Engineer: What is the target?

Analyst: A bacterial protein of the amidohydrolase family, possibly just one domain of it. The site is a largely hydrophobic surface of helix, strand and loop.

Engineer: Here is the target sequence: MGIAIPTIVKDKVSVADKQFEPFFAAMNELNATIYIHPTGCGAQSPLVNDYQLEWVIGAPLESTFITLQLIKNEIPQKYPNIKFHISHLGGALPFFMT

And the starting antibody Fv: VH: EVQLVESGGGLVQPGGSLRLSCAASGFNLRFFDIHWVRQAPGKGLEWVAYIMAIFEEIYYADSVKGRFTISADTSKNTAYLQMNSLRAEDTAVYYCARFVVFDDGFGLYYWGQGTLVTVSS VL: DIQMTQSPSSLSASVGDRVTITCRASQSISNALAWYQQKPGKAPKLLIYSASSLLSGVPSRFSGSRSGTDFTLTISSLQPEDFATYYCQQNLFFPLTFGQGTKVEIK

In silico complex, binder last:
Amino acid sequence: MGIAIPTIVKDKVSVADKQFEPFFAAMNELNATIYIHPTGCGAQSPLVNDYQLEWVIGAPLESTFITLQLIKNEIPQKYPNIKFHISHLGGALPFFMT
Amino acid sequence: EVQLVESGGGLVQPGGSLRLSCAASGFNLRFFDIHWVRQAPGKGLEWVAYIMAIFEEIYYADSVKGRFTISADTSKNTAYLQMNSLRAEDTAVYYCARFVVFDDGFGLYYWGQGTLVTVSS
Amino acid sequence: DIQMTQSPSSLSASVGDRVTITCRASQSISNALAWYQQKPGKAPKLLIYSASSLLSGVPSRFSGSRSGTDFTLTISSLQPEDFATYYCQQNLFFPLTFGQGTKVEIK
């Protein structure tokens, strides 16, 4: 059982934010796989976006940020039944906007 | 047992409005995606809209942007498609559907039986 | 938007024939391609995800493959219950897009 989600929602909020813990709790009960994909927001950096590098550099940065944010908020520790799959372009995630 | 049941289809005049419902059972709609997919009579499938309620994440096909609104009432475990400014080309069977994520990919696995919308000029 | 060009639009075949249906994506979609079967008056049924992964319970005569942006659904030995319309769908980018469909008719 699995679900695909973005790295960032509402234009600015990490999916690792504590307000979304009910989601992770529900997925933990289901022994779910969570696929997390970059959004192409360029990590909201002019150093990426002003040079049109959203998918070359921005996507790997988004993936790195969400990995660290999940660890910082102890999501894998709190919800050990979840399998995380964090990907960028070329992965199994269908939710890019270009 | 996961089930999706569409309702609210019917006959409507061009320029009119209609609201479709997708009643979900067997899962908590708050935590899962809902898609609307339509099929005009004798034609192929067209993806229309997507919502994942917990994240307030919503997308639309270009053909319906500004006219259709997808929403969810998680207390009723029901998704909605509000269709405004209807046109003859919106005539279709409307399905709601949900992804299942497999080991290495996704697909629309759960489907309702569809509800017919006819926009008659 | 990503265009999915599916061919042929229809075909007729005999029971036991090998049937091949193709989809071409207008840009790279990696392996994010699903195949659906739809019978008249029914909702579509998922057959294959991730270009080549067969859903549990789908007969092994169905297979999928990818070469670049070209995707193929093959039915190795057509059965009477395989009369249906088949659709491909890319699911890497929104909006999700379907091919035009291929109607398979039994002679």
């Amino acid at each position: 059982m699995g679900i695909a989600i973005p790295t960032i929602v509402k234009d600015k909020v990490s999916v690792a934010d504590k307000q979304f813990e009910p989601f992770f709790a529900a997925m933990n009960e289901l022994n779910a796989t969570i696929y997390i994909h970059p959004t192409g927001c360029g990590a909201q950096s002019p150093l990426v976006n002003d040079y049109q590098l959203e998918w070359v550099i921005g996507a790997p940065l988004e993936s790195t940020f969400i990995t660290l944010q999940l660890i910082k908020n102890e999501i894998p520790q709190k919800y050990p039944n979840i399998k995380f799959h964090i990907s960028h372009l070329g992965g199994a995630l269908p939710f890019f906007m270009t | 047992e996961v089930q999706l049941v569409e309702s609210g289809g019917g006959l409507v005049q061009p320029g009119g409005s209609l609201r479709l419902s997708c009643a979900a059972s067997g899962f908590n709609l708050r935590f899962f995606d809902i898609h609307w997919v339509r099929q005009a009579p004798g034609k192929g499938l067209e993806w229309v809209a997507y919502i994942m309620a917990i994240f307030e994440e919503i997308y639309y096909a270009d053909s319906v942007k500004g006219r259709f609104t997808i929403s969810a009432d998680t207390s009723k475990n029901t998704a909605y498609l509000q269709m405004n400014s209807l046109r003859a080309e919106d005539t279709a069977v409307y399905y709601c559907a949900r992804f299942v994520v497999f080991d290495d990919g996704f697909g629309l696995y759960y489907w309702g039986q569809g509800t017919l919308v006819t926009v008659s000029s | 938007d990503i265009q999915m060009t599916q061919s042929p639009s229809s075909l007729s075949a005999s029971v036991g024939d090998r049937v091949t249906i193709t989809c071409r994506a207008s840009q790279s979609i990696s392996n994010a391609l699903a195949w659906y079967q739809q019978k008249p008056g029914k909702a579509p049924k998922l057959l294959i995800y991730s270009a080549s992964s067969l859903l549990s319970g789908v007969p092994s005569r169905f297979s999928g493959s990818r070469s670049g942006t070209d995707f193929t659904l093959t039915i190795s030995s057509l059965q009477p219950e395989d009369f249906a319309t088949y659709y491909c769908q890319q699911n890497l980018f929104f909006p999700l897009t379907f091919g035009q469909g291929t109607k398979v008719e039994i002679k």

How do they meet?

Analyst: Numbering sequentially along each chain, heavy Phe31 and Phe32 in CDR-H1 lie against the target helix around Phe23. CDR-H2 covers target Ile3, Ile5, Val9, Lys10 and their neighbours, while CDR-H3 reaches target Tyr35. The light chain makes little contact. All structures and binding outcomes here are computed, not measured.

Engineer: What does heavy p.Tyr50His/p.Phe99Leu with light p.Leu92Asn do?

Analyst: It is predicted to strengthen binding and becomes the baseline. Neither heavy position holds a steady target contact before or after, and light Asn92 gives up the leucine's faint touch on target Gly91. The contacts don't explain the gain.

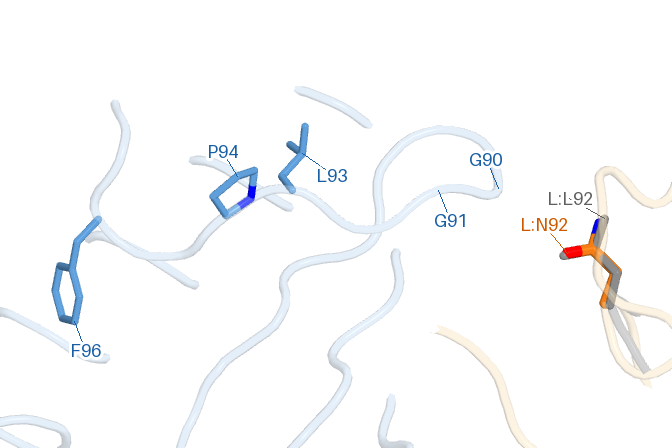
Light p.Leu92Asn near target Gly90, Gly91 and Leu93, with the old side chain gray, the new one orange and target residues blue. Here and below, any dashes link polar atoms that lie close in one sampled model; the text counts only contacts that most of the models share.

Engineer: And heavy p.Phe102Tyr alone?

Analyst: This is expected to enhance affinity, so it carries forward. Both rings only graze target Tyr35 from CDR-H3. The added hydroxyl may suit a partly exposed position, but no new contact accounts for the improvement.

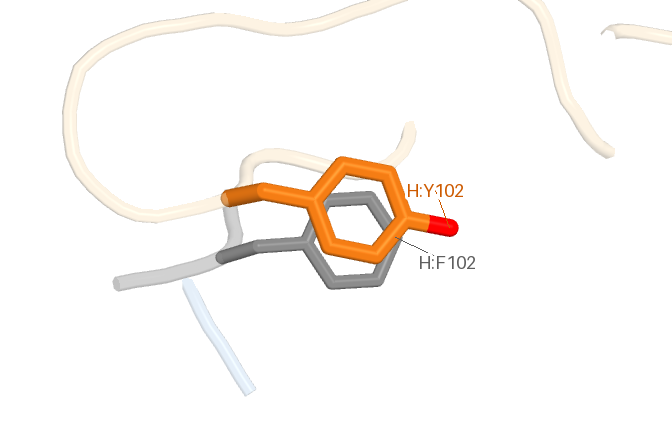
Heavy p.Phe102Tyr, with no target residue near enough to draw.

Engineer: What about heavy p.Glu56Tyr/p.Asp104Ile with light p.Ser30Lys?

Analyst: Binding is predicted to weaken sharply, and no reliable pose emerges. Heavy Glu56 forms a salt bridge with target Lys10, which tyrosine cannot replace. That is a plausible cause, though heavy Asp104, without steady contact, and light Ser30, brushing target Gly90, change too.

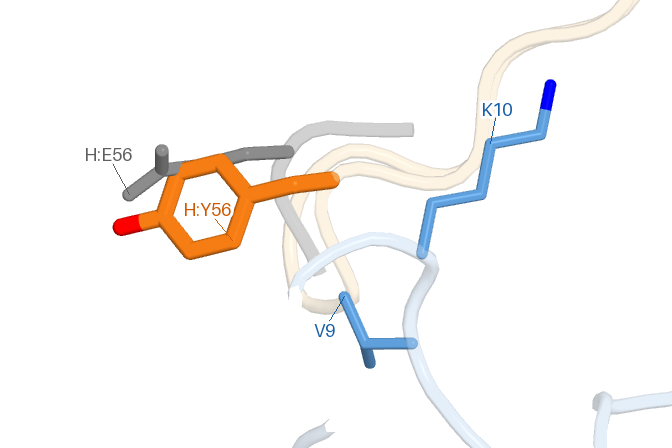
Heavy p.Glu56Tyr beside target Val9 and Lys10.

Engineer: How does heavy p.His50Tyr/p.Met52Phe/p.Phe106Leu fare?

Analyst: It is predicted to boost binding and becomes the baseline, with a shifted pose. Heavy Phe52 keeps methionine's packing on target Ile3 and Ile5 and adds Phe23, so the ring may fill this hydrophobic space better. Heavy Leu106 lightly touches target Ala4 and Leu93, where the phenylalanine had no steady contact, and the restored Tyr50 stays off the target. No substitution can take sole credit.

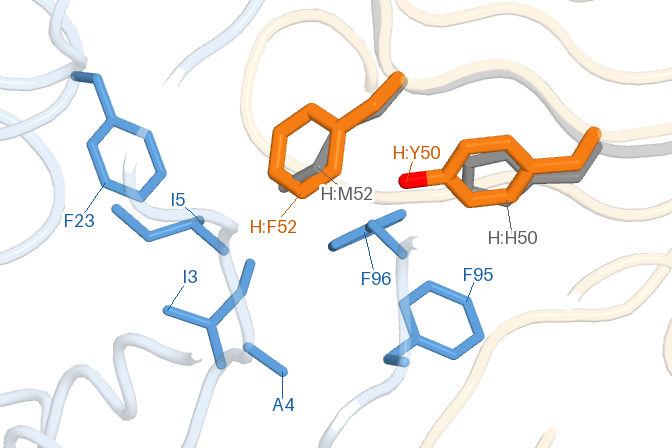
Heavy p.Met52Phe/p.His50Tyr with target Ile3, Ile5, Phe23 and their neighbours.

Engineer: Take heavy p.Arg30Trp/p.Tyr102His/p.Asp103Leu.

Analyst: That is expected to reduce affinity greatly. Heavy Asp103 hydrogen-bonds to target Tyr35 through both backbone and side chain, and leucine keeps only the backbone bond. The light touches of heavy Arg30 on target Pro22 and heavy Tyr102 on target Tyr35 also disappear. Losing the carboxylate's bond may matter most.

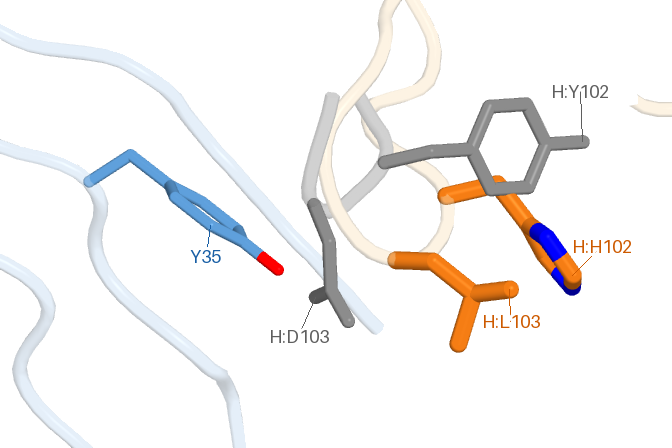
Heavy p.Asp103Leu/p.Tyr102His beside target Tyr35.

Engineer: What happens with heavy p.Tyr50Ile/p.Phe55Gly/p.Leu106Ile?

Analyst: The mutant is predicted to diminish binding severely, in a different pose. Heavy Phe55 nestles among target Ile5, Val9, Val15, Phe20 and Phe23. Glycine offers only a backbone hydrogen bond to target Lys10, probably leaving that pocket unfilled. Heavy Ile106 gains packing on target Tyr35, and Ile50 makes no steady contact.

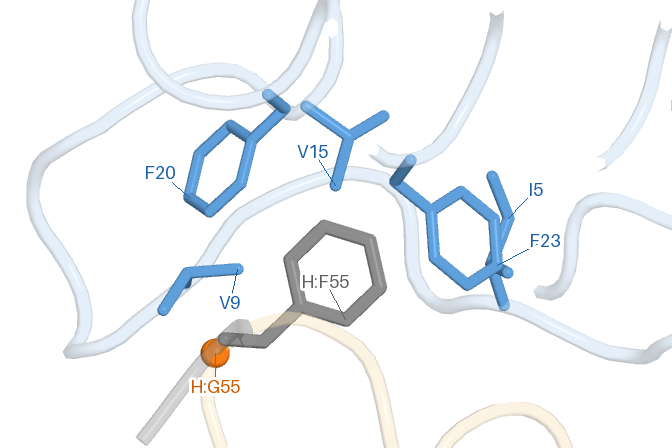
Heavy p.Phe55Gly among target Ile5, Val9, Val15, Phe20 and Phe23.

Engineer: And heavy p.Phe55Tyr/p.Gly105Ile with light p.Ser30Leu?

Analyst: It is predicted to weaken binding greatly. Heavy Tyr55 bonds to the backbone of target Val15 but loses Ile5, perhaps because the hydroxyl repositions the ring. Heavy Ile105 loses glycine's slight contact with target Leu93, and light Leu30 brushes target Leu89 instead of Gly90. As the pose shifts, heavy Val101 gains a backbone bond to target Gly2, while heavy Asp103 loses its side-chain bond to target Tyr35.

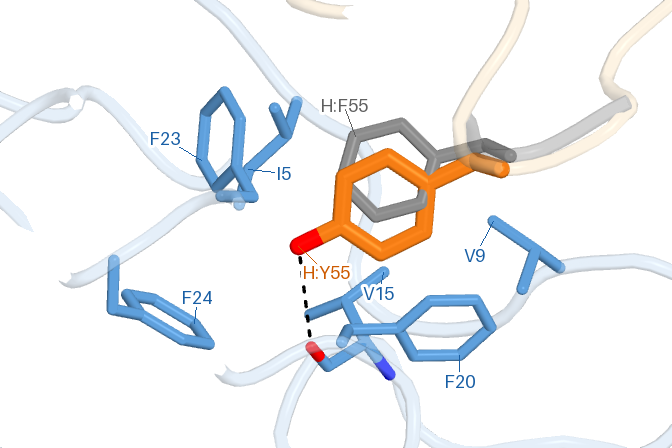
Heavy p.Phe55Tyr with target Ile5, Val15, Phe20 and Phe23 among its surroundings.

Engineer: What of heavy p.Phe52Trp/p.Ile54Leu with light p.Phe94Tyr?

Analyst: Expect this to reduce affinity drastically, with no trustworthy pose. In the baseline, heavy Phe52 and Ile54 both rest on target Phe23, while light Phe94 has no steady contact. Tryptophan may be too bulky here, especially beside a reshaped neighbour.

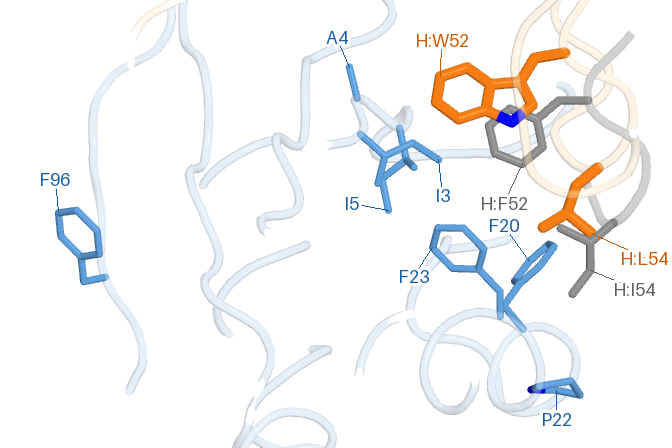
Heavy p.Phe52Trp/p.Ile54Leu near target Ile3, Ile5 and Phe23.

Engineer: What does heavy p.Phe31Ile do by itself?

Analyst: It is predicted to diminish binding greatly. The phenylalanine spans target Pro22, Phe23 and Ala26, whereas isoleucine meets Phe23 and Met27. The pose shifts, with heavy Phe55 gaining target Pro6 and heavy Glu57 losing target Val9. Since nothing else is substituted, hydrophobicity alone seems insufficient: the flat ring probably fits this helix face better.

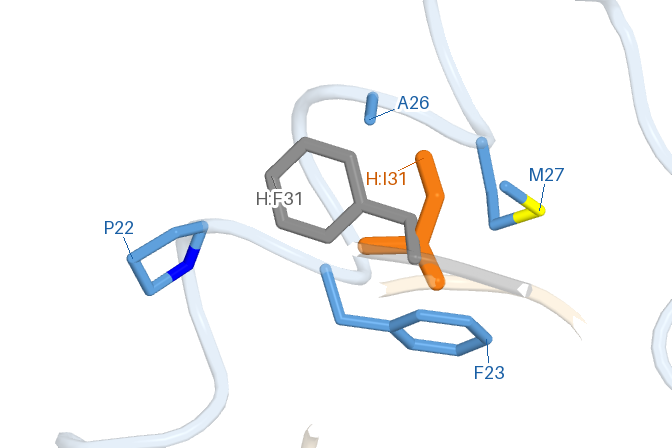
Heavy p.Phe31Ile against target Pro22, Phe23, Ala26 and Met27.

Engineer: How about heavy p.Phe31Tyr/p.Phe55Gly/p.Asp103Glu?

Analyst: A steep reduction in affinity is expected, and the complex cannot be placed confidently. The mutant alters the ring on the target helix, removes the pocket-filling ring and lengthens the side chain that bonds to target Tyr35. It therefore says little about heavy Tyr31 or Glu103 individually.

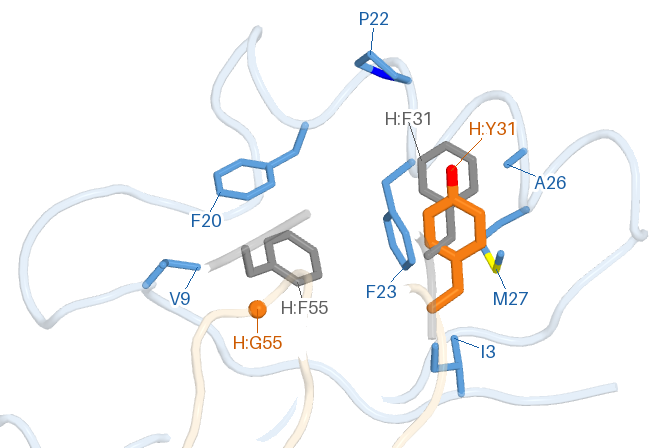
Heavy p.Phe31Tyr/p.Phe55Gly near target Val9, Phe20, Pro22, Phe23 and Ala26.

Engineer: And heavy p.Tyr50Gly/p.Phe55Leu/p.Asp104Asn?

Analyst: Binding is predicted to weaken markedly, without a dependable pose. Leucine may underfill the pocket of heavy Phe55. Heavy Tyr50 has no steady target contact, but losing its ring could unsettle the neighbouring loops. Heavy Asp104 only skims target Leu93 in the baseline.

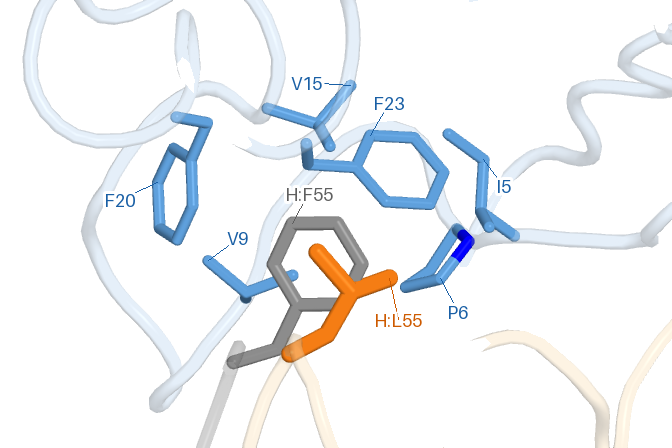
Heavy p.Phe55Leu near target Ile5, Val9, Val15, Phe20 and Phe23.

Engineer: What comes of heavy p.Tyr50Val/p.Glu57Leu/p.Val101Pro?

Analyst: That is expected to reduce affinity substantially. Heavy Leu57 keeps target Val9 and adds Pro6, but loses glutamate's hydrogen bond to the target Lys10 backbone. Heavy Pro101 retains target Gly2, Ile3 and Tyr35 but not Ala4, and heavy Asp103 loses its side-chain bond to target Tyr35. Heavy Val50 makes no steady contact. The extra packing apparently cannot offset these losses.

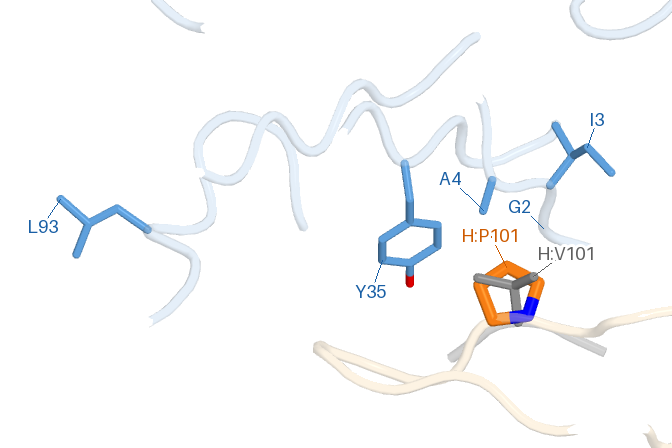
Heavy p.Val101Pro beside target Gly2, Ile3, Ala4 and Tyr35.

Engineer: Consider heavy p.Ile54Ser/p.Tyr59Ile with light p.Ser30Pro.

Analyst: The combination is predicted to diminish binding sharply and gives no credible pose. Small, polar serine would poorly replace heavy Ile54 against target Phe23. Heavy Tyr59 and light Ser30 have little or no target contact, though their replacements might disturb loop shape.

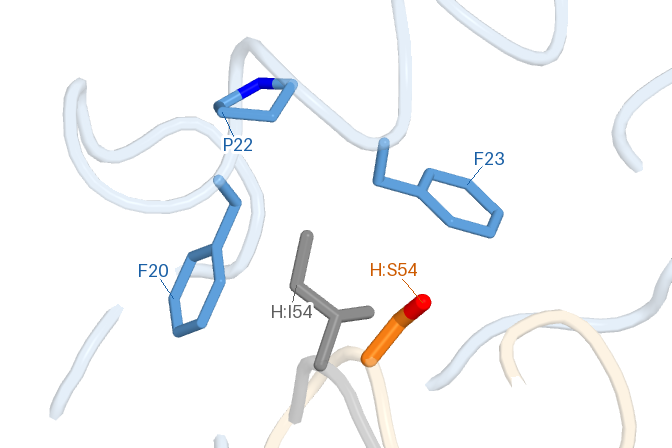
Heavy p.Ile54Ser near target Phe20, Pro22 and Phe23.

Engineer: What about heavy p.Phe31Ile/p.Phe32Met/p.Tyr102Trp?

Analyst: It is predicted to weaken binding heavily. Heavy Ile31 again loses target Pro22 and Ala26, and heavy Met32 keeps target Met1 and Ile3 but drops Met27 and Leu30. Heavy Trp102 gains a backbone bond to target Tyr35, and the pose shifts. Heavy p.Phe31Ile is already costly alone, so the other substitutions cannot be judged separately.

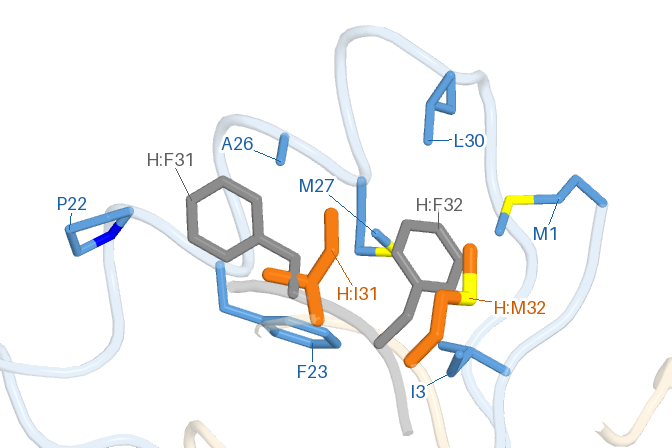
Heavy p.Phe31Ile/p.Phe32Met with target Ile3, Pro22, Phe23, Ala26, Met27 and Leu30.

Engineer: And heavy p.Tyr50Phe/p.Phe55Met with light p.Asn92Ser?

Analyst: This is expected to reduce affinity greatly, despite new contacts. Heavy Phe50 reaches target Phe96, light Ser92 bonds to the target Pro94 backbone, and heavy Met55 trades target Val9 for Pro6. In the shifted pose, heavy Ile54 gains target Phe20, but heavy Glu57 and Val101 lose target Val9 and Ala4 respectively. Flexible methionine may seat the loop less precisely than phenylalanine.

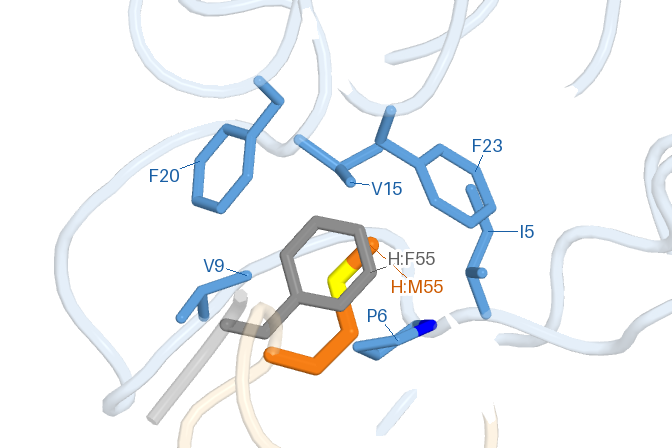
Heavy p.Phe55Met among target Ile5, Pro6, Val9, Val15, Phe20 and Phe23.

Engineer: How does heavy p.Tyr50Trp/p.Ile54Pro/p.Glu57Tyr do?

Analyst: Binding is predicted to diminish severely, and the pose is unresolved. Heavy Ile54 normally lies on target Phe23, and heavy Glu57 touches target Val9 and bonds to the Lys10 backbone. Proline and the larger rings could distort CDR-H2, although the cause cannot be separated.

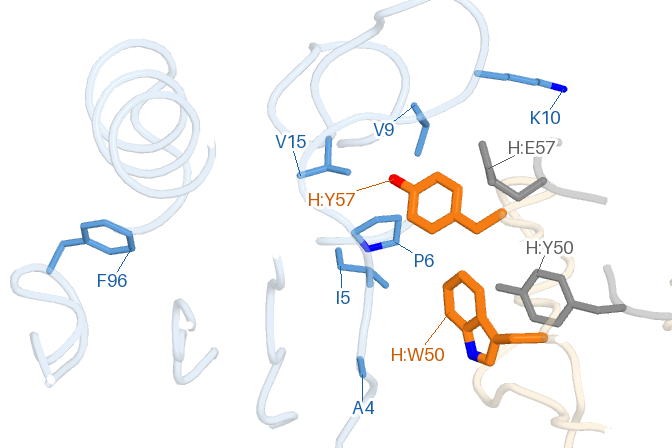
Heavy p.Glu57Tyr/p.Tyr50Trp near target Ile5, Val9, Lys10 and Phe96.

Engineer: What about heavy p.Ile54Phe/p.Glu57Pro/p.Leu106Phe?

Analyst: It is predicted to weaken binding considerably. Heavy Phe54 adds target Phe20 and Pro22, heavy Phe106 packs against target Ala4, Tyr35 and His37, and heavy Pro57 gains target Pro6 but loses the bond to Lys10. The pose shifts: heavy Asp103 exchanges its backbone bond to target Tyr35 for a salt bridge with target Lys83, while heavy Phe31 loses target Pro22 and heavy Phe32 loses target Met27. The added bulk may displace better contacts.

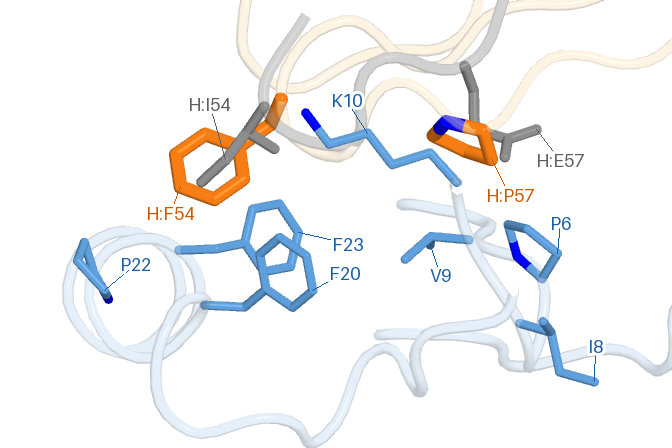
Heavy p.Glu57Pro/p.Ile54Phe near target Pro6, Val9, Lys10, Phe20 and Phe23.

Engineer: And heavy p.Arg30His/p.Gly105Arg with light p.Ser30Asn?

Analyst: That is expected to reduce affinity, so the baseline stays. Heavy His30 and light Asn30 lose faint contacts with target Pro22 and Gly90 respectively. Heavy Arg105 grazes target Leu93 as glycine does, and heavy Asp104 gains packing on target Tyr35. These small changes don't clearly explain the decline.

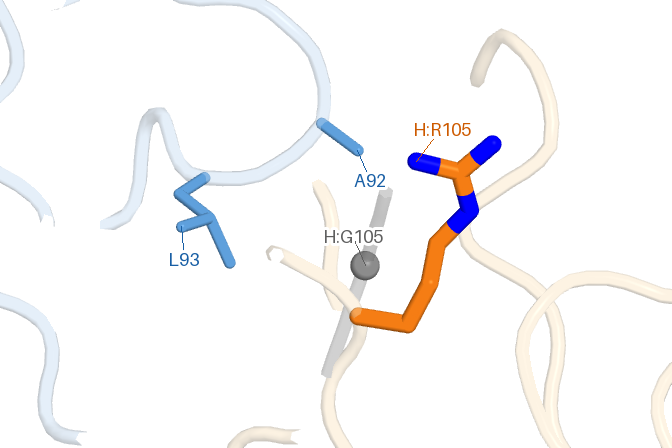
Heavy p.Gly105Arg beside target Ala92 and Leu93.

Engineer: Which design comes out best?

Analyst: The one carrying heavy p.Met52Phe/p.Phe99Leu/p.Phe102Tyr/p.Phe106Leu and light p.Leu92Asn, with heavy Tyr50 restored. It is predicted to strengthen binding greatly over the start, and its modelled interface is confident.

Its sequence is: VH: EVQLVESGGGLVQPGGSLRLSCAASGFNLRFFDIHWVRQAPGKGLEWVAYIFAIFEEIYYADSVKGRFTISADTSKNTAYLQMNSLRAEDTAVYYCARLVVYDDGLGLYYWGQGTLVTVSS VL: DIQMTQSPSSLSASVGDRVTITCRASQSISNALAWYQQKPGKAPKLLIYSASSLLSGVPSRFSGSRSGTDFTLTISSLQPEDFATYYCQQNNFFPLTFGQGTKVEIK

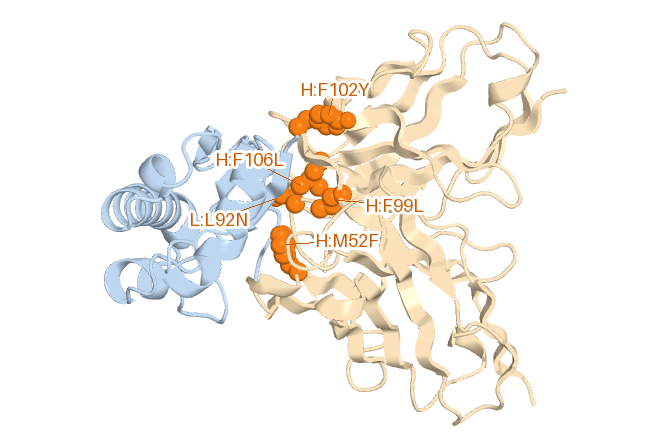
The final complex, with the target pale blue, the binder pale orange and side chains that differ from the start as orange spheres.

Engineer: So what does this target want from a binder?

Analyst: The predictions favor a closely fitted aromatic core on the heavy chain: Phe31 and Phe32 along the target helix, Phe52 across target Ile3, Ile5 and Phe23, and Phe55 in the adjoining hydrophobic pocket. Heavy Ile54 and Val101 supply compact, branched packing. Around this core, they favor acidic side chains, with heavy Glu56 and Glu57 engaging target Lys10 and heavy Asp103 bonding to target Tyr35. Tyrosine is preferred to phenylalanine at heavy position 102.

They disfavor shrinking, enlarging or adding polarity to the core rings, replacing those acids, and putting proline into the contact loops. Only heavy positions 31 and 102 are tested alone, so the rest is inferred from combinations. New contacts are best avoided when they cost the established packing and hydrogen bonds.